# Shaping a minibinder against the β-sheet of a C2 domain

The binder covers a patch of β-sheet on a C2 domain-containing protein from Caulochytrium protostelioides. This surface includes an exposed strand edge, lined with polar side chains, and a neighbouring sheet face that mixes polar and hydrophobic ones. The binder, 64 residues long, lays a short strand along the edge and rests two helices against the face.

Target sequence: MRGVLNVKLISASGLTDSDGIGNKSDPYVRLSVDSNQYQQSTTKSGTLNPVFNETFQFFLNGDQHVLYVECKDKDLIHDDKLGKGKLDIRELFSRPGQEVDYVVELKRHIIRSGGRVNVRIQFLPQY

Starting binder: DEARSHFNLSPEQKRLLLAFLRVQIEFARRRGEPDELRQLLRNYARVAGDPAGERYVREMLAQQ

This is the structural model for those sequences.
């Protein structure tokens, strides 16, 4: 089903800085539905519990089943990963126009938690 | 501004996203929601990625 995925990135919490020493991070979030589309939030300085309230729009042709979420720490040389997660969005296809709140758990490695990201998502089909 | 976005979409797919955004921009403007309006306009320019998109954003901001 073709349409628009409207994603509100509300906040993240429970982030750990990239080196784990207790320094504050400058987090931002990258969102993607496929290799053709990704978007990046603004960077929030000096916090492990950023509030974004930023919205993003993605085109869906019906093949995209997952929202990919990655949180990164902004650095002068290269950005470090704070964690990544994914969210199955297929239920939204049978609930067109409904806004649904999700908590996306982040992992930094296979077993380490990287915190959580709060999003509100709706799918708007094109007919 | 540190936002980075990549859209490898056809012109038709971009037109769909831009049409959605124009509707949402008008709603935000009529409701007097300036923070949401600015975000939607930024998203519009980002998706459009061309001078016509930048002109549209300038025109909508001038209507404030």
């Amino acid at each position: 089903m073709r349409g628009v995925l409207n994603v509100k990135l509300i906040s993240a919490s429970g982030l750990t800085d990239s080196d784990g020493i207790g320094n504050k991070s400058d987090p931002y979030v990258r969102l993607s539905v496929d290799s053709n589309q990704y978007q990046q939030s603004t960077t929030k300085s000096g916090t492990l519990n950023p509030v974004f309230n930023e919205t993003f729009q993605f085109f869906l042709n019906g093949d995209q089943h997952v929202l990919y979420v990655e949180c990164k720490d902004k650095d002068l040389i290269h950005d470090d990963k704070l964690g990544k997660g994914k969210l199955d969005i297929r239920e939204l296809f049978s609930r067109p126009g409904q806004e649904v709140d999700y908590v996306v758990e982040l992992k930094r490695h296979i077993i380490r938690s990287g915190g959580r990201v709060n999003v509100r998502i709706q799918f708007l089909p094109q007919y | 501004d540190e936002a980075r976005s990549h859209f490898n979409l056809s012109p038709e797919q971009k037109r769909l996203l831009l049409a959605f955004l124009r509707v949402q921009i008008e709603f935000a403007r009529r409701r007097g929601e300036p923070d949401e309006l600015r975000q939607l306009l930024r998203n519009y320019a980002r998706v459009a990625g061309d001078p016509a998109g930048e002109r549209y954003v300038r025109e909508m901001l001038a209507q404030q």

At the start, the backbones of binder R4, H6 and N8 hydrogen-bond to those of target Q40, Y38 and N36. The binder's first helix brings Q13, L16, L17, F20 and L21 to the area around target V4, Q57, F59 and L124. From its second helix, Q39 and N43 bond to the target backbone at N53 and T55.

All structures and effects on binding here are computed rather than measured, so they may be mistaken. Every swap is in the binder. Each mutant is built from, and compared with, the best design so far, called the reference.

## The paired strand and its surroundings

The first mutant combines L9I and Q39H, and its predicted affinity is lower. Isoleucine keeps leucine's contact with target Q37. Histidine still lies against target E54 but loses glutamine's hydrogen bonds to the backbone of target N53 and T55. A rigid ring may be unable to reach where the flexible amide does, though either swap could be responsible.

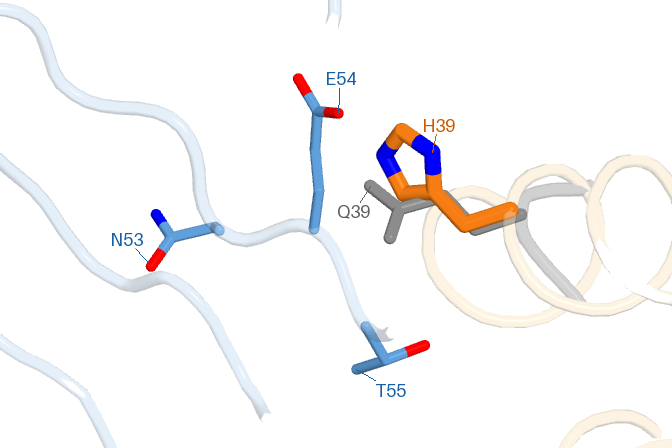
Q39H beside target N53, E54 and T55, with the old side chain gray, the new one orange and target residues blue. Throughout, dashed lines are the polar contacts of just the one model drawn; some don't hold up in repeat predictions, and the text doesn't count them.

S5L with L21H is predicted to weaken binding greatly. In the reference, binder S5 rests against target Q39 and binder L21 against target Q57. The mutant cannot be placed reliably on the target, so there are no new contacts to read. Extra bulk in the strand and a polar ring in the helix are both plausible causes.

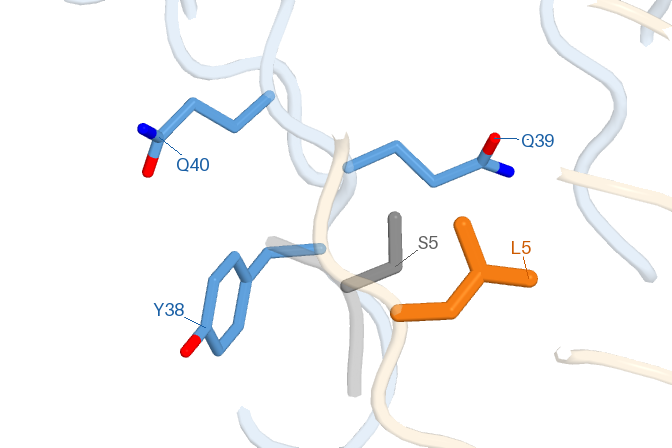
S5L with target Y38, Q39 and Q40.

With A3P, the modelled interface improves. Alanine, in the binder's N-terminal loop, only grazes target Q40 and S41, whereas proline settles against both and reaches T42. Its ring adds contact surface and restricts the backbone, which may steady the approach to the paired strand. This mutant becomes the reference.

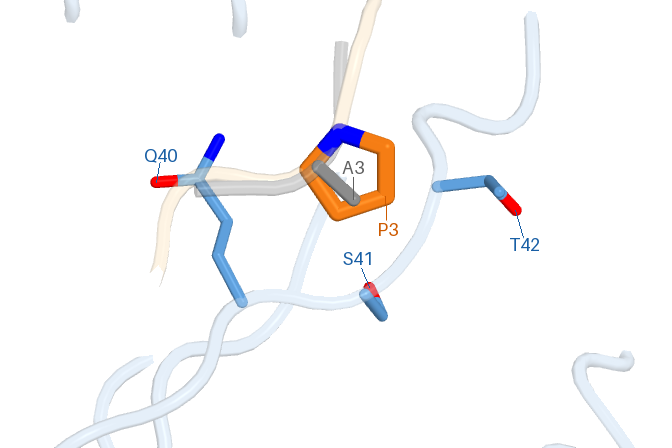
A3P with target Q40, S41 and T42.

Predicted affinity decreases sharply when P3S is paired with N8L, and no dependable bound arrangement emerges. Serine removes the proline ring from beside target Q40, S41 and T42. Leucine removes an amide that hydrogen-bonds to target N36, alongside the backbone pairing there. Both ends of the strand change, so their effects cannot be separated.

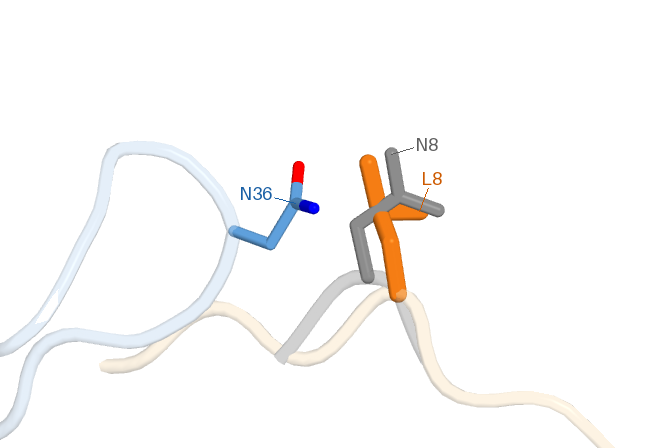
N8L with target N36.

## The first helix and the loop leading into it

E12A with F20M leaves predicted affinity about the same. Binder E12 only brushes target R2, and alanine makes no lasting contact. Binder F20 spans target V4, N6, Q57 and L124; methionine keeps V4 and L124 and adds G3. Binder L17 loses target Q57, while binder Q24 gains a hydrogen bond to target N6. A long, flexible hydrophobic chain seems able to stand in for the ring, but with no gain the reference stays.

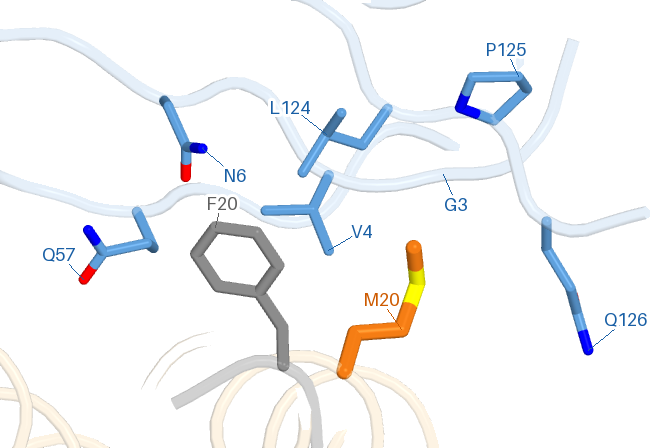
F20M with target G3, V4, N6, Q57 and L124.

The modelled interface deteriorates badly with Q13G and F20L. Glycine all but gives up the contact that binder Q13 makes with target F59, and it generally destabilizes helices. Leucine retains only target V4 from phenylalanine's partners, apparently falling short of L124. The bond from binder Q24 to target N6 appears here too, so it is no guarantee of a good interface.

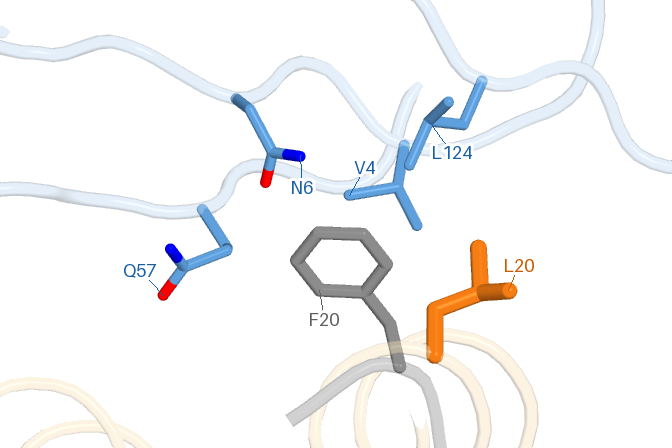
F20L with target V4, N6, Q57 and L124.

For E12A with L21E, predicted affinity is far lower. The binder's position becomes uncertain, leaving only the old contacts to go on: E12 faintly near target R2, and L21 against target Q57. E12A was tolerated alongside F20M, so suspicion falls on L21E, which puts a charge where leucine offers a nonpolar surface.

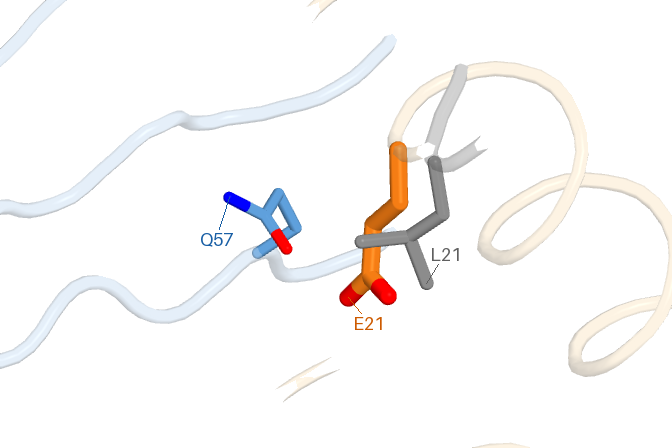
L21E with target Q57.

L9V alone is predicted to weaken binding substantially. In the current reference, this loop leucine touches both target Q37 and F59, but the shorter valine reaches only Q37. Binder Q39 also loses contact with target E54. Leucine may act as a wedge that sets the spacing between the binder's strand and helices.

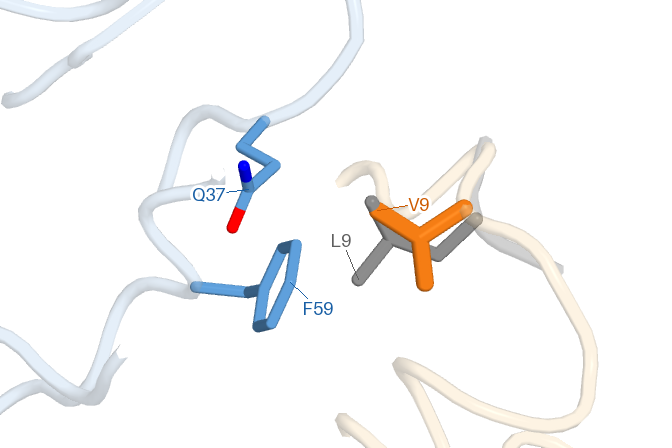
L9V with target Q37 and F59.

L9T also brings a large decrease in predicted affinity. Threonine keeps target Q37 and loses F59, while binder N8 loses a hydrogen bond to target N36 and binder F20 parts from target N6. Threonine and valine are both short and branch near the backbone, so their shared result points to shape more than polarity.

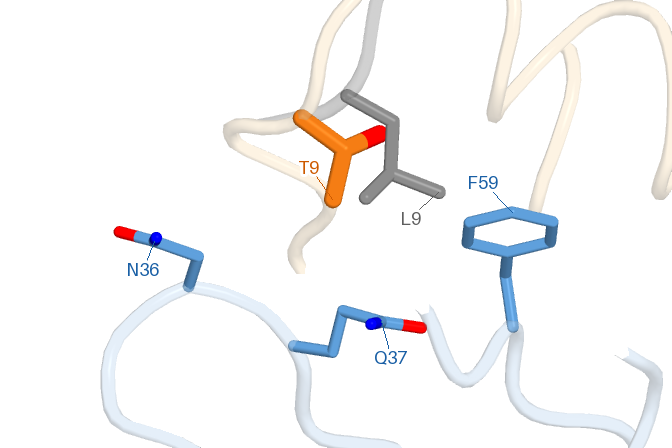
L9T with target N36, Q37 and F59.

Predicted affinity increases with R4K and L16V. Lysine preserves arginine's backbone pairing and contact with target Q40. Valine stays against target F59 and Q126 but gives up leucine's contact with G3, and binder F7 loses target Q37. These contacts do not explain the gain, and neither swap is tested alone. Both pass into the new reference.

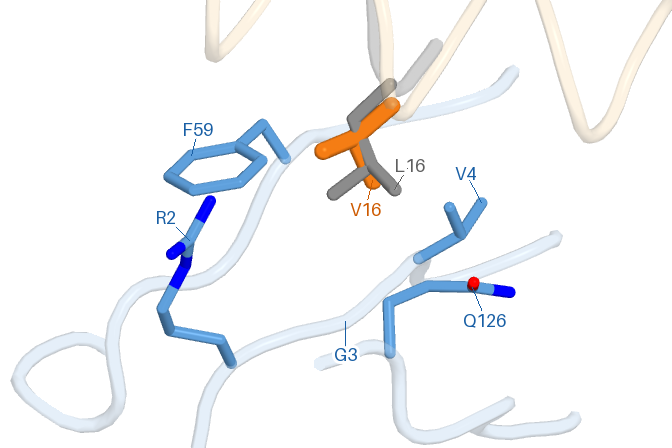
L16V with target G3, F59 and Q126.

## The N-terminal tip and the sheet face

E2H makes no appreciable difference to predicted affinity. Binder E2 lies against target R30, while histidine finds no stable partner. Although an acid suits a neighbouring arginine, this contact at the end of the chain appears to contribute little. The reference is unchanged.

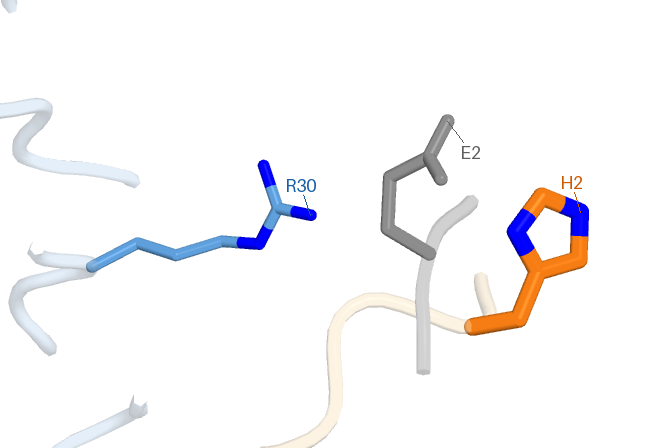
E2H with target R30.

On its own, L21Y is predicted to weaken binding severely. Leucine sits against target Q57, but with tyrosine the complex has no trustworthy structure. The larger ring and its hydroxyl may not fit here. This isolated swap shows that position 21 is sensitive despite its modest contact, in keeping with the histidine and glutamate mutants.

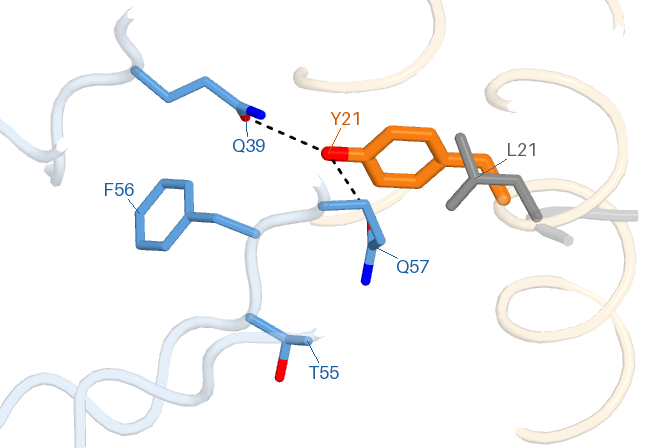
L21Y with target Q39, T55, F56 and Q57.

Combining H6F with F20L gives a lower predicted affinity. At position 6, phenylalanine keeps histidine's contacts with target N36 and Y38, including the backbone pairing with Y38. At position 20, leucine touches target G3 and V4 but loses N6, Q57 and L124, and binder L17 comes away from target F58 and F59. New contacts from binder L9 to target F59 and binder Q24 to target N6 do not make up for this. F20L is the likelier cause, though it is again one of a pair.

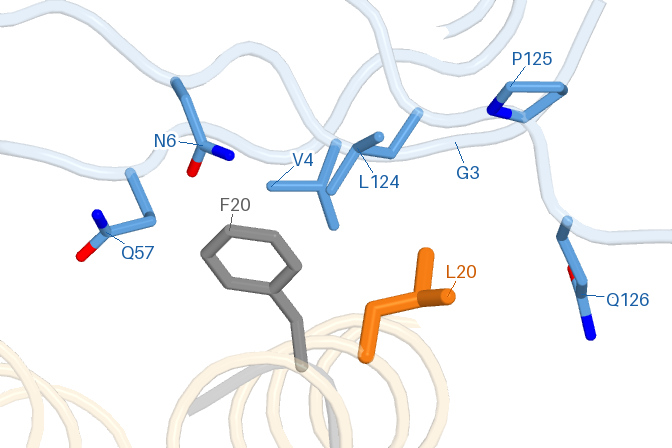
F20L with target G3, V4, N6, Q57 and L124.

The modelled interface is much the same with E2K and Q13H. Lysine trades glutamate's contact with target R30 for a salt bridge to target D79, but comes near the positive charge of target K72, so attraction and repulsion may cancel. Histidine lies against target F59 just as glutamine does. Neither swap is kept.

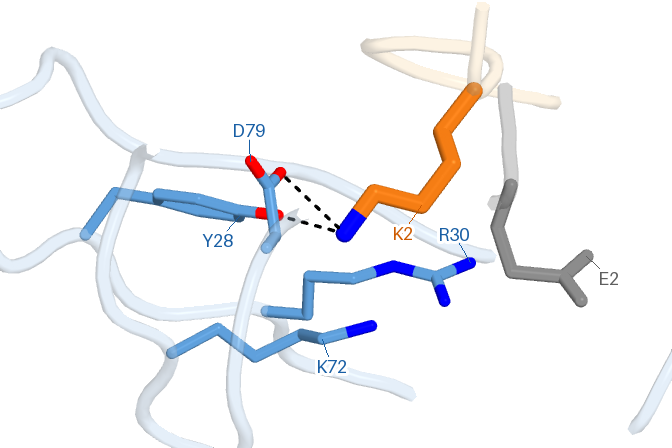
E2K with target R30, K72 and D79.

With L9M, predicted affinity decreases steeply. Methionine touches target Q37, as leucine does in this reference, yet binder Q39 loses a hydrogen bond to target T55. The local contacts do not account for so large an effect. Taken with the other swaps here, it suggests that leucine's particular shape matters more than length or hydrophobicity alone.

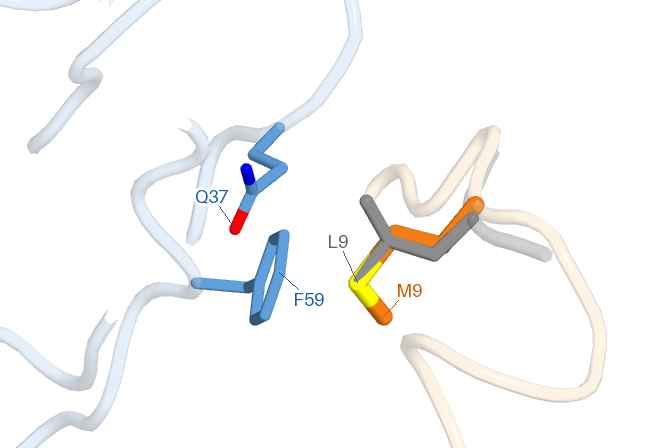
L9M with target Q37 and F59.

## Along the strand edge and into the helices

D1F with N8T is predicted to weaken binding. Binder D1 scarcely meets target K72, and phenylalanine makes no consistent contact. Threonine preserves the backbone pairing with target N36 but loses asparagine's additional hydrogen bond and close fit. Binder K4 also loses its pairing with target Q40, and binder L17 its contact with target Q57. The strand seems to loosen at both ends, and either swap could contribute.

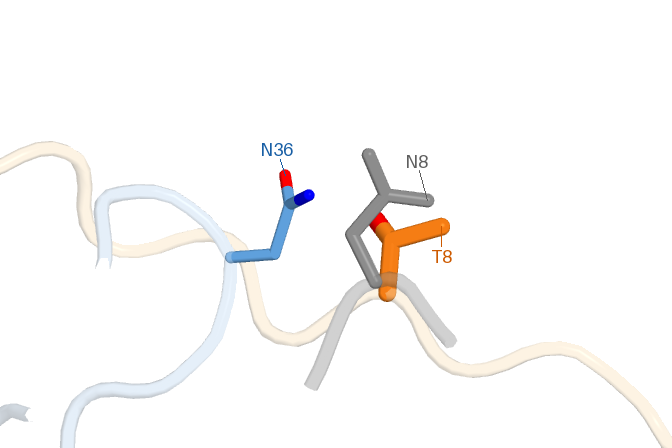
N8T with target N36.

Under H6N and L21E, the modelled interface deteriorates drastically and no credible docking remains. In the reference, binder H6 lies against target N36 and Y38, and L21 against target Q57. Asparagine lacks a ring to lay beside the tyrosine, but L21E has already accompanied a similar collapse, so this says little about position 6.

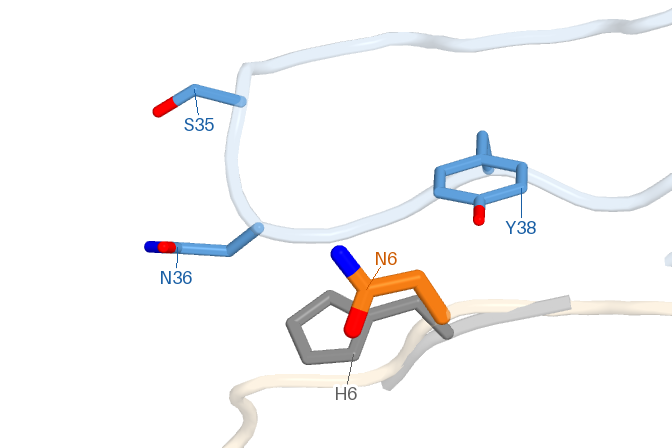
H6N with target S35, N36 and Y38.

S5A with E36Q is predicted to strengthen binding. Alanine stays against target Q39 but gives up serine's hydrogen bond to the backbone of target Q40. In the second helix, binder E36 has no regular target contact, and glutamine just grazes target T55. Elsewhere, the backbone of binder P3 bonds to target Y38, binder F7 regains target Q37, and binder R42 forms a salt bridge with target E54. A hydrogen bond from binder Q39 to target T55 drops out, although Q39 still bonds to that residue's backbone in the final model. Removing a negative charge may free R42 for the target, but neither swap can take sole credit. Both are kept.

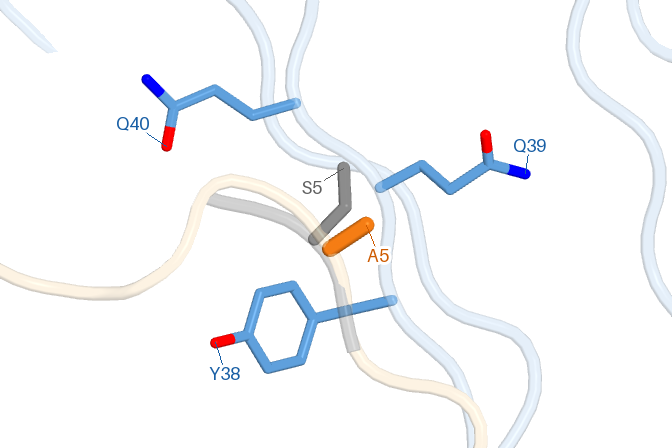
S5A with target Y38, Q39 and Q40.

## The whole interface

This last mutant is the best design overall, carrying A3P, R4K, S5A, L16V and E36Q. Its predicted affinity is far higher than that of the starting binder, and its interface is modelled with confidence.

Final binder: DEPKAHFNLSPEQKRVLLAFLRVQIEFARRRGEPDQLRQLLRNYARVAGDPAGERYVREMLAQQ

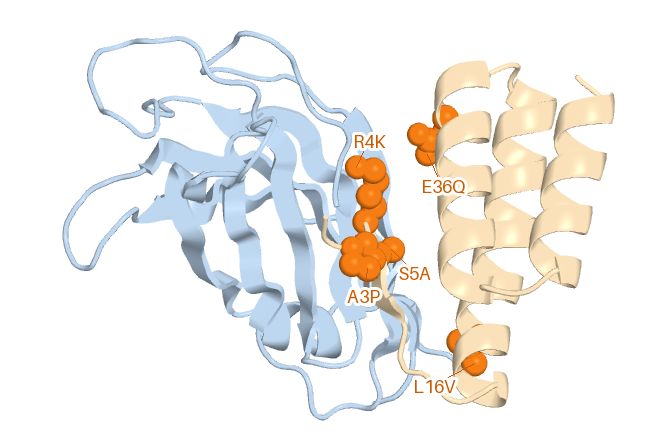
The final complex, with the target pale blue, the binder pale orange and side chains that differ from the start as orange spheres.

Along the strand edge, the predictions favor backbone pairing from binder positions 4, 6 and 8 to target Q40, Y38 and N36. They favor proline at 3, the only improving swap tested alone, and, more tentatively, a small residue at 5 and asparagine at 8. Leucine is preferred at 9, where valine, threonine and methionine each greatly lower predicted affinity.

On the sheet face, they favor a hydrophobic first helix: L17 against target V4 and F59, a side chain at 20 long enough to reach target L124, such as phenylalanine or methionine, and leucine at 21 beside target Q57. Valine at 16 and glutamine or histidine at 13 suit target F59. The second helix offers polar partners, with the amides of binder Q39 and N43 meeting the target backbone and binder R42 meeting target E54, though N43 and R42, like L17, are never varied. Position 2 tolerates either charge.

The predictions argue against replacing L9 and against bulky or charged residues at 21. On the less direct evidence of paired swaps, they also discourage leucine at 20, glycine at 13, and removing the amide at binder position 8 or 39.